# Reading a nanobody interface one replacement at a time

The target is an unannotated protein from an Actinomycetes bacterium, and the binder is a nanobody of 120 residues. Both sequences come first, because every residue below is numbered by simple position along its own chain, not by an antibody scheme.

Target sequence: MEPLRWALMEASSLNIHQVSFTSSLANTAIDAAERELHVRYGPFAELPGLEASTFEPPTGVFLVATNSLGVVGGVGVRGITPHIGEVKRLWVHDEARRQGVASSLMSAVEEASCDLGFSMLVLETGPLQPEAVSLYHSLGFDQVDELPVSVSTHHEAIRFTKQIRA

Starting nanobody: EVQLAESGGGLVEPGGSLRLSCAASGRTLEIYAMGWGRQAPGKQRELVATILKDGTTKYVDSVKGRFTISRDNAKNTVYLQMNSLKPEDTAVYYCNARITGGGDWIFDSWGQGTQVTVSS

A model of the two together, with the target as the first chain:
Amino acid sequence: MEPLRWALMEASSLNIHQVSFTSSLANTAIDAAERELHVRYGPFAELPGLEASTFEPPTGVFLVATNSLGVVGGVGVRGITPHIGEVKRLWVHDEARRQGVASSLMSAVEEASCDLGFSMLVLETGPLQPEAVSLYHSLGFDQVDELPVSVSTHHEAIRFTKQIRA
Amino acid sequence: EVQLAESGGGLVEPGGSLRLSCAASGRTLEIYAMGWGRQAPGKQRELVATILKDGTTKYVDSVKGRFTISRDNAKNTVYLQMNSLKPEDTAVYYCNARITGGGDWIFDSWGQGTQVTVSS
């Protein structure tokens, strides 16, 4: 049996759609992201719980990417102000990386964010995630020293903004 | 940029005790989960104890009941009390400061290490 034949996946074969944050598909994506952190950083890599209502319309949204093999990615956005959304929980299955899944998810969440009335997206990432930093630059995000609305006090955070068409 | 400096290592007989200290500078400790890792010769470094911002402590099984991590945010210092030491505890011990950035990213900072040798 070959349980990880992800080399057959293509970004163009993806289905990206909104799901309830509490759905089994969203839980699959969130649980997978947590397991990868635990494997990478060992025991004690606990994540704070997310408030499910903040990732539901009209104040937010959660998206999953699926293909014939299952859930291969996820991303959410939640409102920080009526016009500013924060991107959270971007994850792509390890075997699906560098196949455009992250770019497709981010494009979809940007469209969904415009539909929710956001005119700007903000996010934080870390200095140990250079692939994420490169991705956000390539997607037209601007790296900034401080966000227009603070979402954390972490000095180590790398912060991005993007104006979107509301 | 948090900077971590360990002290308190040394040579101790089996069954003995040591207390390690980790002084932090550059940042206050309040925003970090703090921890201690160790690296024995020829092995990968492993995190063996952690103390969260709210004071919750966690340990790997091999040290549970023998090691106690504590933090003093006013002194910007973390401690590891090591009791009932065994030869297999011999390692370089490293202080760790970790951020789990809202669940979306992790940052680790490690000190330079202090040697603990348990030998008769």

Structures and binding outcomes alike are computed here; nothing has been measured.

The starting nanobody is modelled against a mixed surface of the target. One part is greasy, with F44 and L47 beside the acidic E46. Another is basic, with K88 and R89 side by side. A third runs through T125, G126 and P127 to the loop H154 to A157. Most of the binder's contacts come from CDR3, roughly positions 98 to 108. Within it, D104 forms salt bridges with target K88 and R89, and W105 lies against T125, G126, H154, E156 and A157. Outside CDR3, Y32 in CDR1 hydrogen-bonds to E156, while framework L47, T50 and K58 in CDR2 all touch F44.

Each step below is made on the template, the best design at that moment. Cover the answer, make a guess, then read on.

1. If I to T at position 99 were made, would you call the result a stronger or weaker binder? Neither; it is predicted to be comparable to before, and the template keeps I99. This CDR3 residue packs against target H154. The threonine makes a hydrogen bond to the same histidine instead. One plausible reading is that a polar contact replaces a greasy one at little net cost.

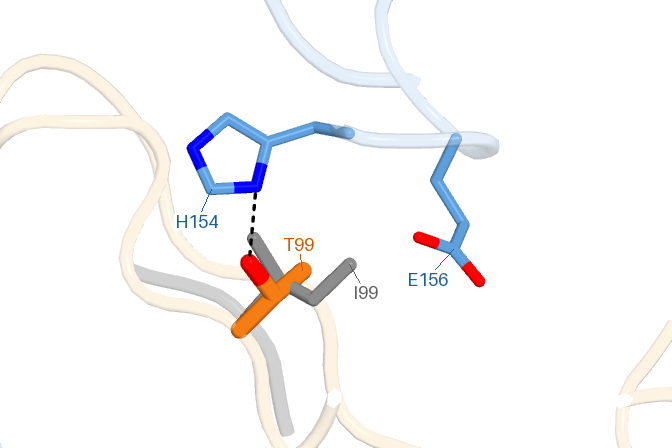
Close-up of I to T at position 99, with the old side chain in gray, the new one in orange and target residues H154 and E156 in blue. Dashes in these pictures mark polar contacts in a single prediction; the discussion ignores those that don't recur across predictions.

2. With respect to the target, is the variant with both F to L at position 107 and D to S at position 108 predicted to be an improvement on the template? No, a step backward, and the template stands. Both residues sit near the end of CDR3. F107 packs on target P127 and E156, while D108 only grazes Y41 and L128. The model gives no reliable placement for the new pair. Losing the aromatic ring at 107 may matter, but the two replacements are not separated here.

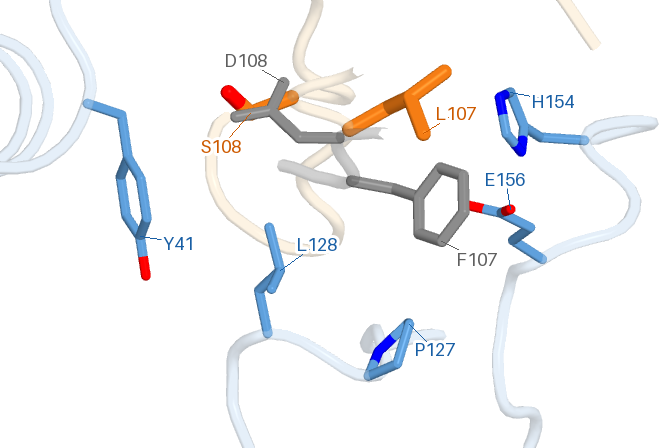
Close-up of F to L at position 107 and D to S at position 108, with target residues Y41, P127, L128, H154 and E156.

3. Is T to D at position 100 deleterious to binding of the target? Yes, strongly so by prediction, and T100 stays. In the template this CDR3 threonine packs on target L47. Aspartate brings a negative charge to a greasy spot close to the acidic E46, which probably suits it badly. The variant's own pose is too uncertain to show what replaces the old contact.

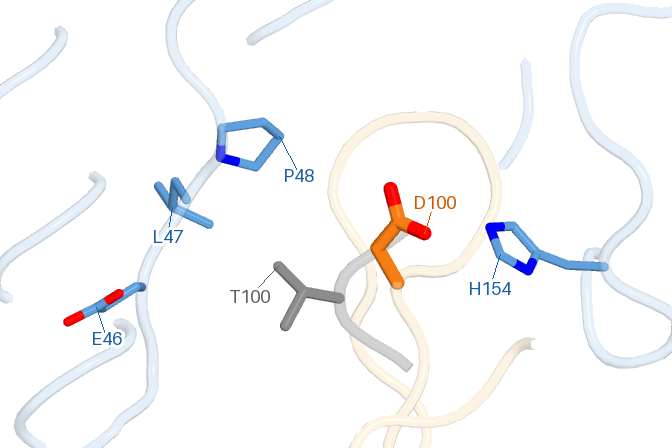
Close-up of T to D at position 100, the variant laid onto the earlier design's pose, with target residues E46, L47, P48 and H154.

4. Is the variant with I to H at position 31 worth pursuing for binding? Yes, it is predicted to bind better, and it becomes the new template. Position 31 is in CDR1, where the isoleucine makes only marginal contact with target H154 and E156. The histidine has no lasting contact of its own. Elsewhere, T100 now packs on P48 and I106 on A45. Those gains accompany the better result, but the contacts do not explain how H31 would bring them about.

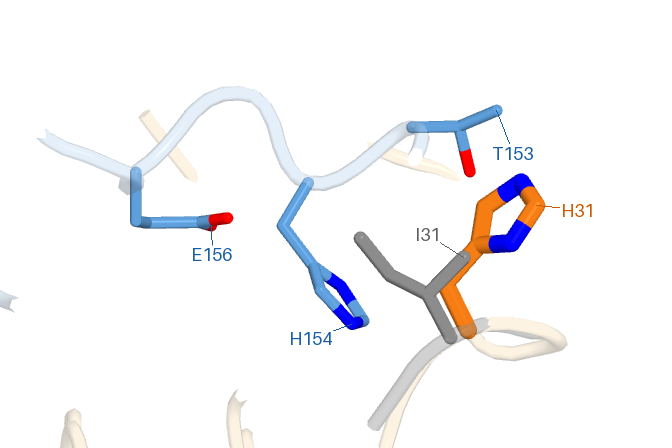
Close-up of I to H at position 31, with target residues T153, H154 and E156.

5. Is it correct to say that the variant with T to Y at position 100 and F to Y at position 107 outperforms the template in binding the target? Correct; it is predicted to outperform it, and both tyrosines are carried forward. In CDR3, T100 packs on target P48, whereas Y100 hydrogen-bonds through its side chain to the backbone of F44. Y107 keeps the contacts F107 had, with P127, L128 and E156. Framework V60 also gains packing on P43. The new hydrogen bond is a likely contributor, though the pair was made together and neither can claim the gain.

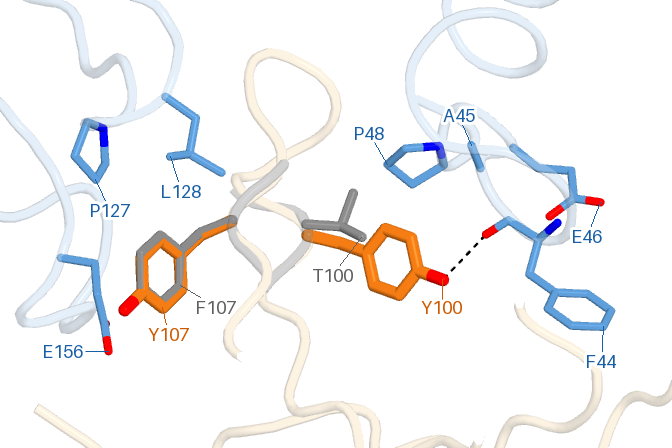
Close-up of T to Y at position 100 and F to Y at position 107, with target residues F44, A45, E46, P48, P127, L128 and E156.

6. If T to D at position 28 and Y to G at position 100 were made together, would you call the result a stronger or weaker binder? Weaker, and by a large predicted margin; the template is kept. Position 28, in CDR1, has no lasting target contact before or after. At 100, the hydrogen bond to the F44 backbone disappears, and glycine merely grazes E46 and H154. V60 loses P43, G102 loses its backbone hydrogen bond to K88, and W105 loses E156. Glycine has no side chain to hold the F44 region, which may be much of the problem, though D28 cannot be ruled out.

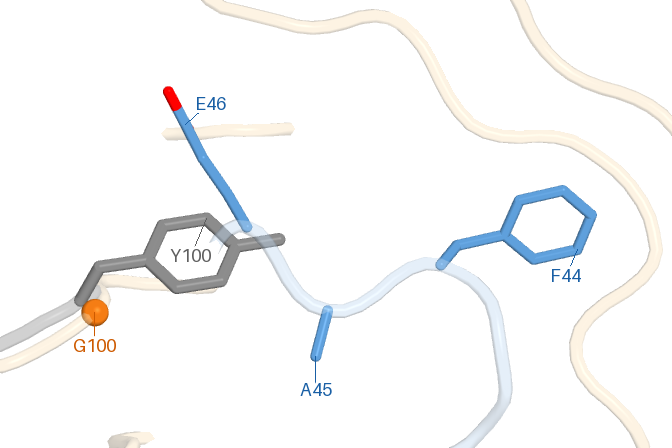
Close-up of Y to G at position 100, with target residues F44, A45 and E46.

7. With respect to the target, is the variant with Y to A at position 32 and W to S at position 105 predicted to be an improvement on the template? No, a large step backward, so Y32 and W105 remain. Y32 in CDR1 hydrogen-bonds to target E156. W105 in CDR3 packs across T125, G126, H154, E156 and A157. Both replacements are much smaller, and neither can be placed with confidence. The loss of aromatic bulk is a reasonable suspect, but this step does not say which position matters more.

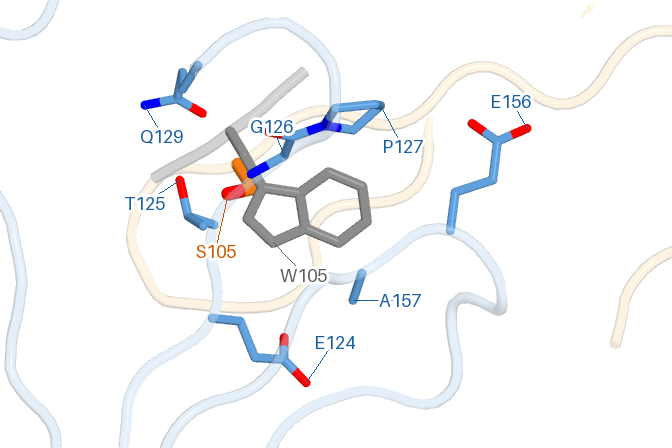
Close-up of W to S at position 105, with target residues E124, T125, G126, P127, Q129, E156 and A157.

8. Is W to Q at position 105 deleterious to binding of the target? Yes, severely so in the prediction, and the tryptophan stays. This time position 105 is tested alone. Glutamine is longer than serine but still lacks the broad aromatic surface that W105 lays over T125, G126, H154, E156 and A157. That missing surface probably accounts for the drop, although the glutamine's own position is unclear.

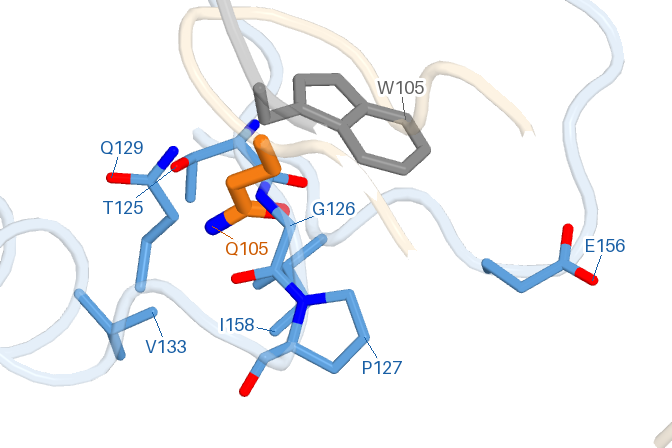
Close-up of W to Q at position 105, the variant laid onto the earlier design's pose, with target residues T125, G126, P127, Q129, V133, E156 and I158.

9. Is the variant with Y to D at position 100 worth pursuing for binding? No, it is predicted to bind far worse, and Y100 is retained. The tyrosine's hydrogen bond to the backbone of target F44 is the contact at stake. Aspartate can also hydrogen-bond, but it carries a negative charge near E46, a likely source of repulsion. No dependable contact can be read for the new side chain.

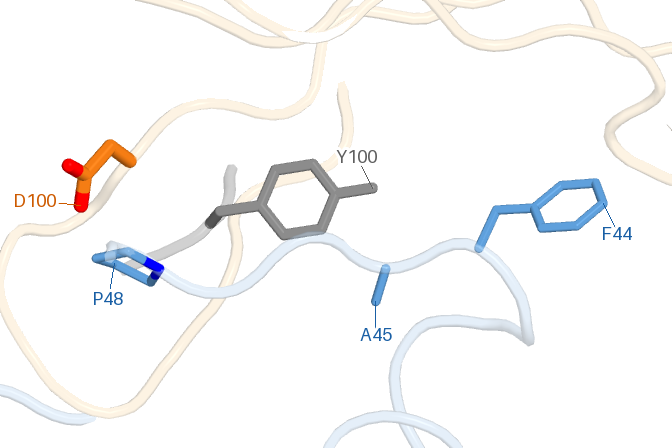
Close-up of Y to D at position 100, with target residues F44, A45 and P48.

10. Is it correct to say that the variant with G to Y at position 103 and I to L at position 106 outperforms the template in binding the target? Incorrect; it is predicted to underperform badly, and the template is unchanged. G103 makes a backbone hydrogen bond to target R89, and I106 packs on Y41 and A45. Neither new residue has a trustworthy placement. A bulky tyrosine may not fit where glycine runs close to the target, but the leucine could share the blame.

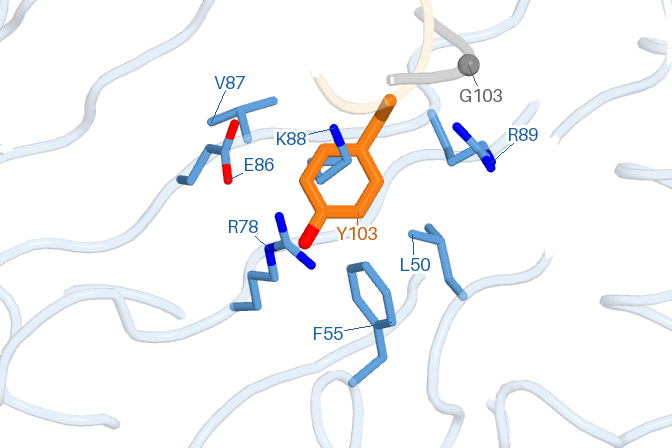
Close-up of G to Y at position 103, the variant laid onto the earlier design's pose, with target residues L50, F55, R78, E86, V87, K88 and R89.

11. If Y to F at position 100 and D to N at position 108 were made, would you call the result a stronger or weaker binder? Weaker, by prediction, so neither is kept. F100 packs on target Y41, A45 and E46, but without the tyrosine's hydroxyl it loses the hydrogen bond to the F44 backbone. N108, like D108, makes only marginal contact. R27 gains a salt bridge with E156, H31 packs on H155 and W105 reaches E124. Against that, V60 loses P43, G102 loses K88 and I106 loses A45. The missing hydroxyl is a plausible cause, with N108 as an unresolved companion.

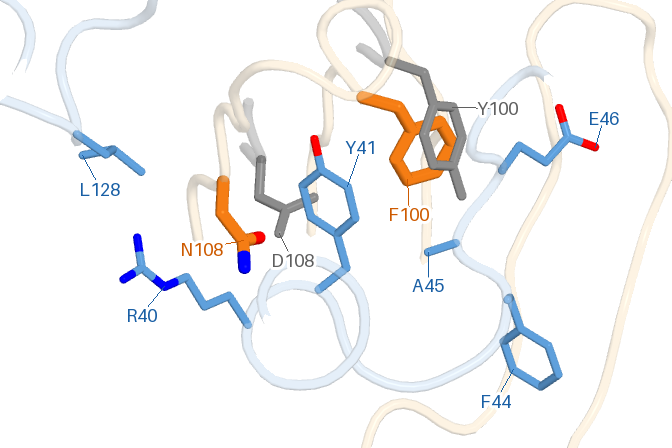
Close-up of Y to F at position 100 and D to N at position 108, with target residues R40, Y41, F44, A45, E46 and L128.

12. With respect to the target, is the variant with Y to L at position 100 and G to R at position 103 predicted to be an improvement on the template? No, a large step backward, and the template holds. L100 packs on target A45 and E46 but cannot make the tyrosine's hydrogen bond. R103 gains a salt bridge with E34, a hydrogen bond to the backbone of L47, and packing on L47 and R89. It also puts positive charge close to R89, which may offset those gains. V60, G102 and I106 lose their contacts with P43, K88 and A45. The two replacements cannot be judged separately.

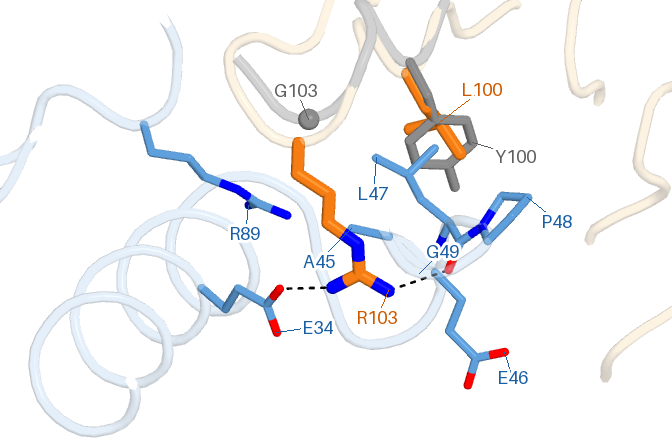
Close-up of Y to L at position 100 and G to R at position 103, with target residues E34, A45, E46, L47, P48, G49 and R89.

13. Is R to Q at position 98 deleterious to binding of the target? No, it is predicted to be neutral, and R98 stays in the template. At the base of CDR3, arginine and glutamine both hydrogen-bond through their side chains to the backbone of target Y41, which may be why the exchange is tolerated. The binder does shift, however. L52 now packs on E46, and Y100 reaches P48 and K88, while R27 loses H155, Y32 loses E156 and framework L47 loses F44.

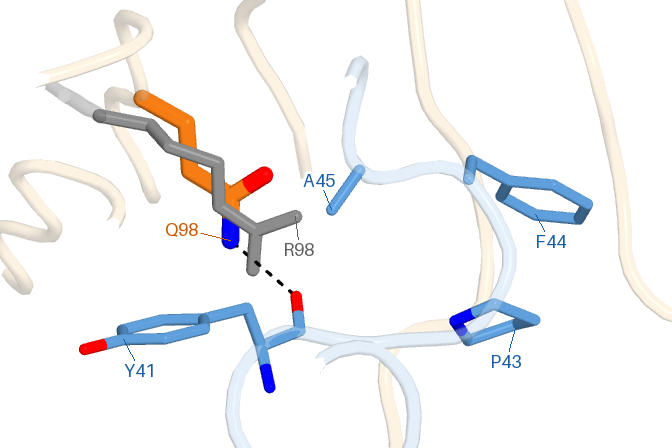
Close-up of R to Q at position 98, with target residues Y41, P43, F44 and A45.

14. Is the variant with T to I at position 50 worth pursuing for binding? Yes, it is predicted to bind better, and I50 enters the template. This CDR2 residue packs on target F44 both before and after. Isoleucine is greasier than threonine, so it probably suits the phenylalanine better. R98 also gains a side-chain hydrogen bond to the backbone of F44.

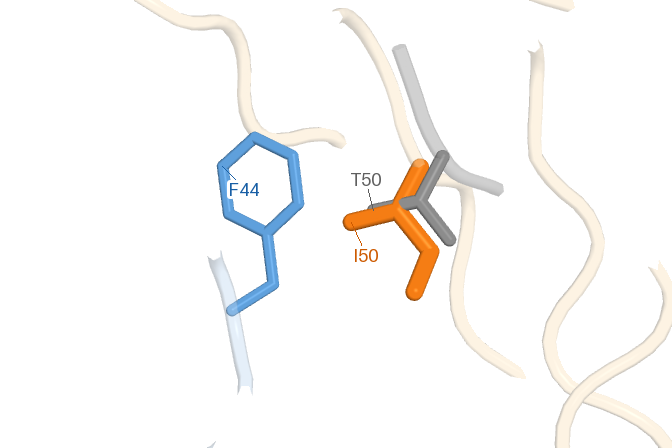
Close-up of T to I at position 50, with target residue F44.

15. Is it correct to say that the variant with D to W at position 104 and Y to L at position 107 outperforms the template in binding the target? Incorrect; it is predicted to be far worse, and both old residues stay. D104 has a salt bridge with target K88, a side-chain hydrogen bond to the backbone of R89, and a backbone hydrogen bond to Q129. Y107 packs on P127, L128 and E156. Tryptophan has no negative charge to offer K88, a likely loss, but the leucine was changed too and neither new side chain is confidently placed.

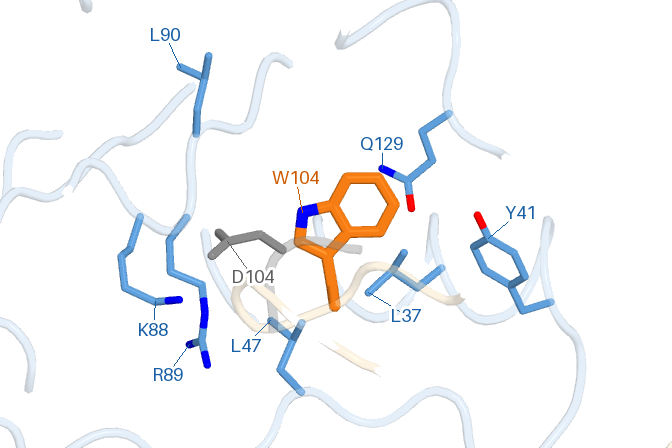
Close-up of D to W at position 104, the variant laid onto the earlier design's pose, with target residues L37, Y41, L47, K88, R89, L90 and Q129.

16. If R to F at position 98 were made, would you call the result a stronger or weaker binder? Much weaker, by prediction, and R98 is retained. In this template the arginine side chain hydrogen-bonds to the backbone of target Y41, P43 and F44. Phenylalanine's side chain cannot hydrogen-bond in that way, which is probably why it fails where glutamine was tolerated. Its modelled position is not reliable enough to show more.

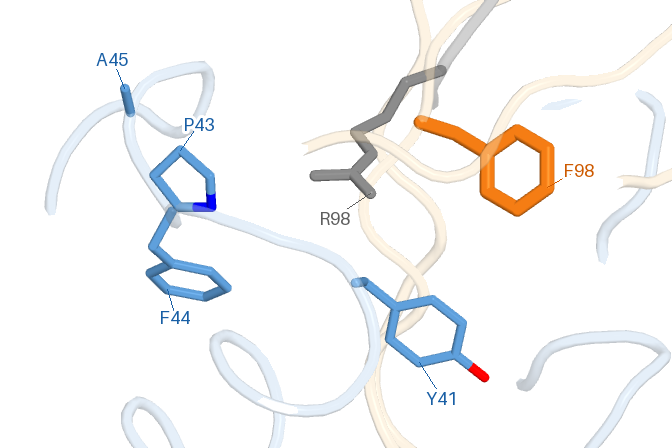
Close-up of R to F at position 98, with target residues Y41, P43, F44 and A45.

17. With respect to the target, is the variant with I to L at position 50 and I to L at position 106 predicted to be an improvement on the template? No, a large step backward, and neither leucine is kept. L50 still packs on target F44. L106 keeps Y41 but loses A45 and its backbone hydrogen bonds to Y41 and Q129. R98 loses its bonds to P43 and F44, and V60 loses P43. G102 and D104 each gain a contact with R89. Leucine is as greasy as isoleucine but shaped differently, so shape may matter here; which position is responsible stays open.

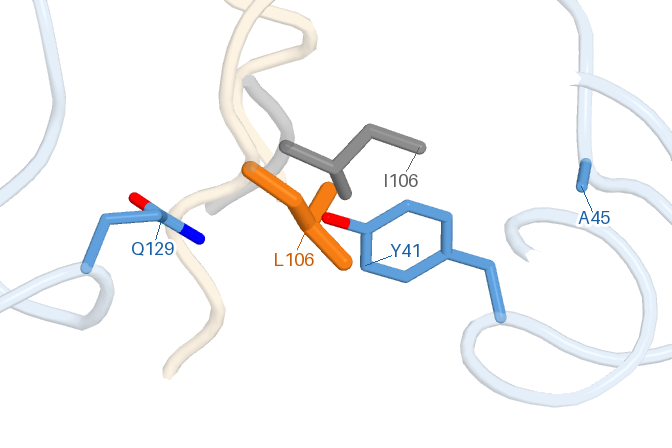
Close-up of I to L at position 106, with target residues Y41, A45 and Q129.

The best design overall is therefore the template reached at step 14. It carries four replacements relative to the start: I to H at 31, T to I at 50, T to Y at 100 and F to Y at 107. It is predicted to bind far better than the starting nanobody, with moderate confidence in the modelled interface.

Final nanobody: EVQLAESGGGLVEPGGSLRLSCAASGRTLEHYAMGWGRQAPGKQRELVAIILKDGTTKYVDSVKGRFTISRDNAKNTVYLQMNSLKPEDTAVYYCNARIYGGGDWIYDSWGQGTQVTVSS

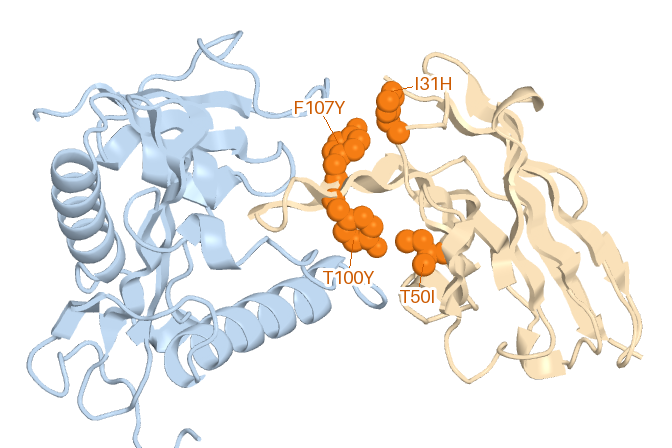
The whole final complex, with the target in pale blue, the binder in pale orange, and the side chains that differ from the start as orange spheres.

What does this target want from a binder? The predictions favor a CDR3 that carries most of the interface, with each position suited to its own patch.

The clearest lessons come from positions tested alone. Position 105 wants tryptophan, whose broad aromatic face covers T125, G126, H154, E156 and A157; glutamine is predicted to fail there. Position 98 wants a side chain that can hydrogen-bond to the target's backbone around Y41. Arginine serves, glutamine appeared equal in an earlier template, and phenylalanine does not serve. Position 100 should avoid aspartate, which did badly in place of either threonine or tyrosine. Tyrosine looks best there, since it offers both a ring and a hydroxyl, though its gain and the losses with glycine, phenylalanine and leucine all came with second replacements. Position 50, facing F44, favors greasy isoleucine over threonine.

Other lessons are more tentative, because the replacements came in pairs. An acid at 104 suits the basic K88 and R89. Glycine at 103 seems preferable to tyrosine or arginine, and isoleucine at 106 to leucine. An aromatic residue at 107 fits P127, L128 and E156, with leucine part of two weaker designs. Y32 is worth keeping for its hydrogen bond to E156.

Position 99 looks tolerant, accepting isoleucine or threonine. Histidine at 31 is favored, but its contacts do not say why. In short, the predictions favor keeping the aromatic and hydrogen-bonding anchors, matching acid to the basic patch, and keeping negative charge away from the neighborhood of E46.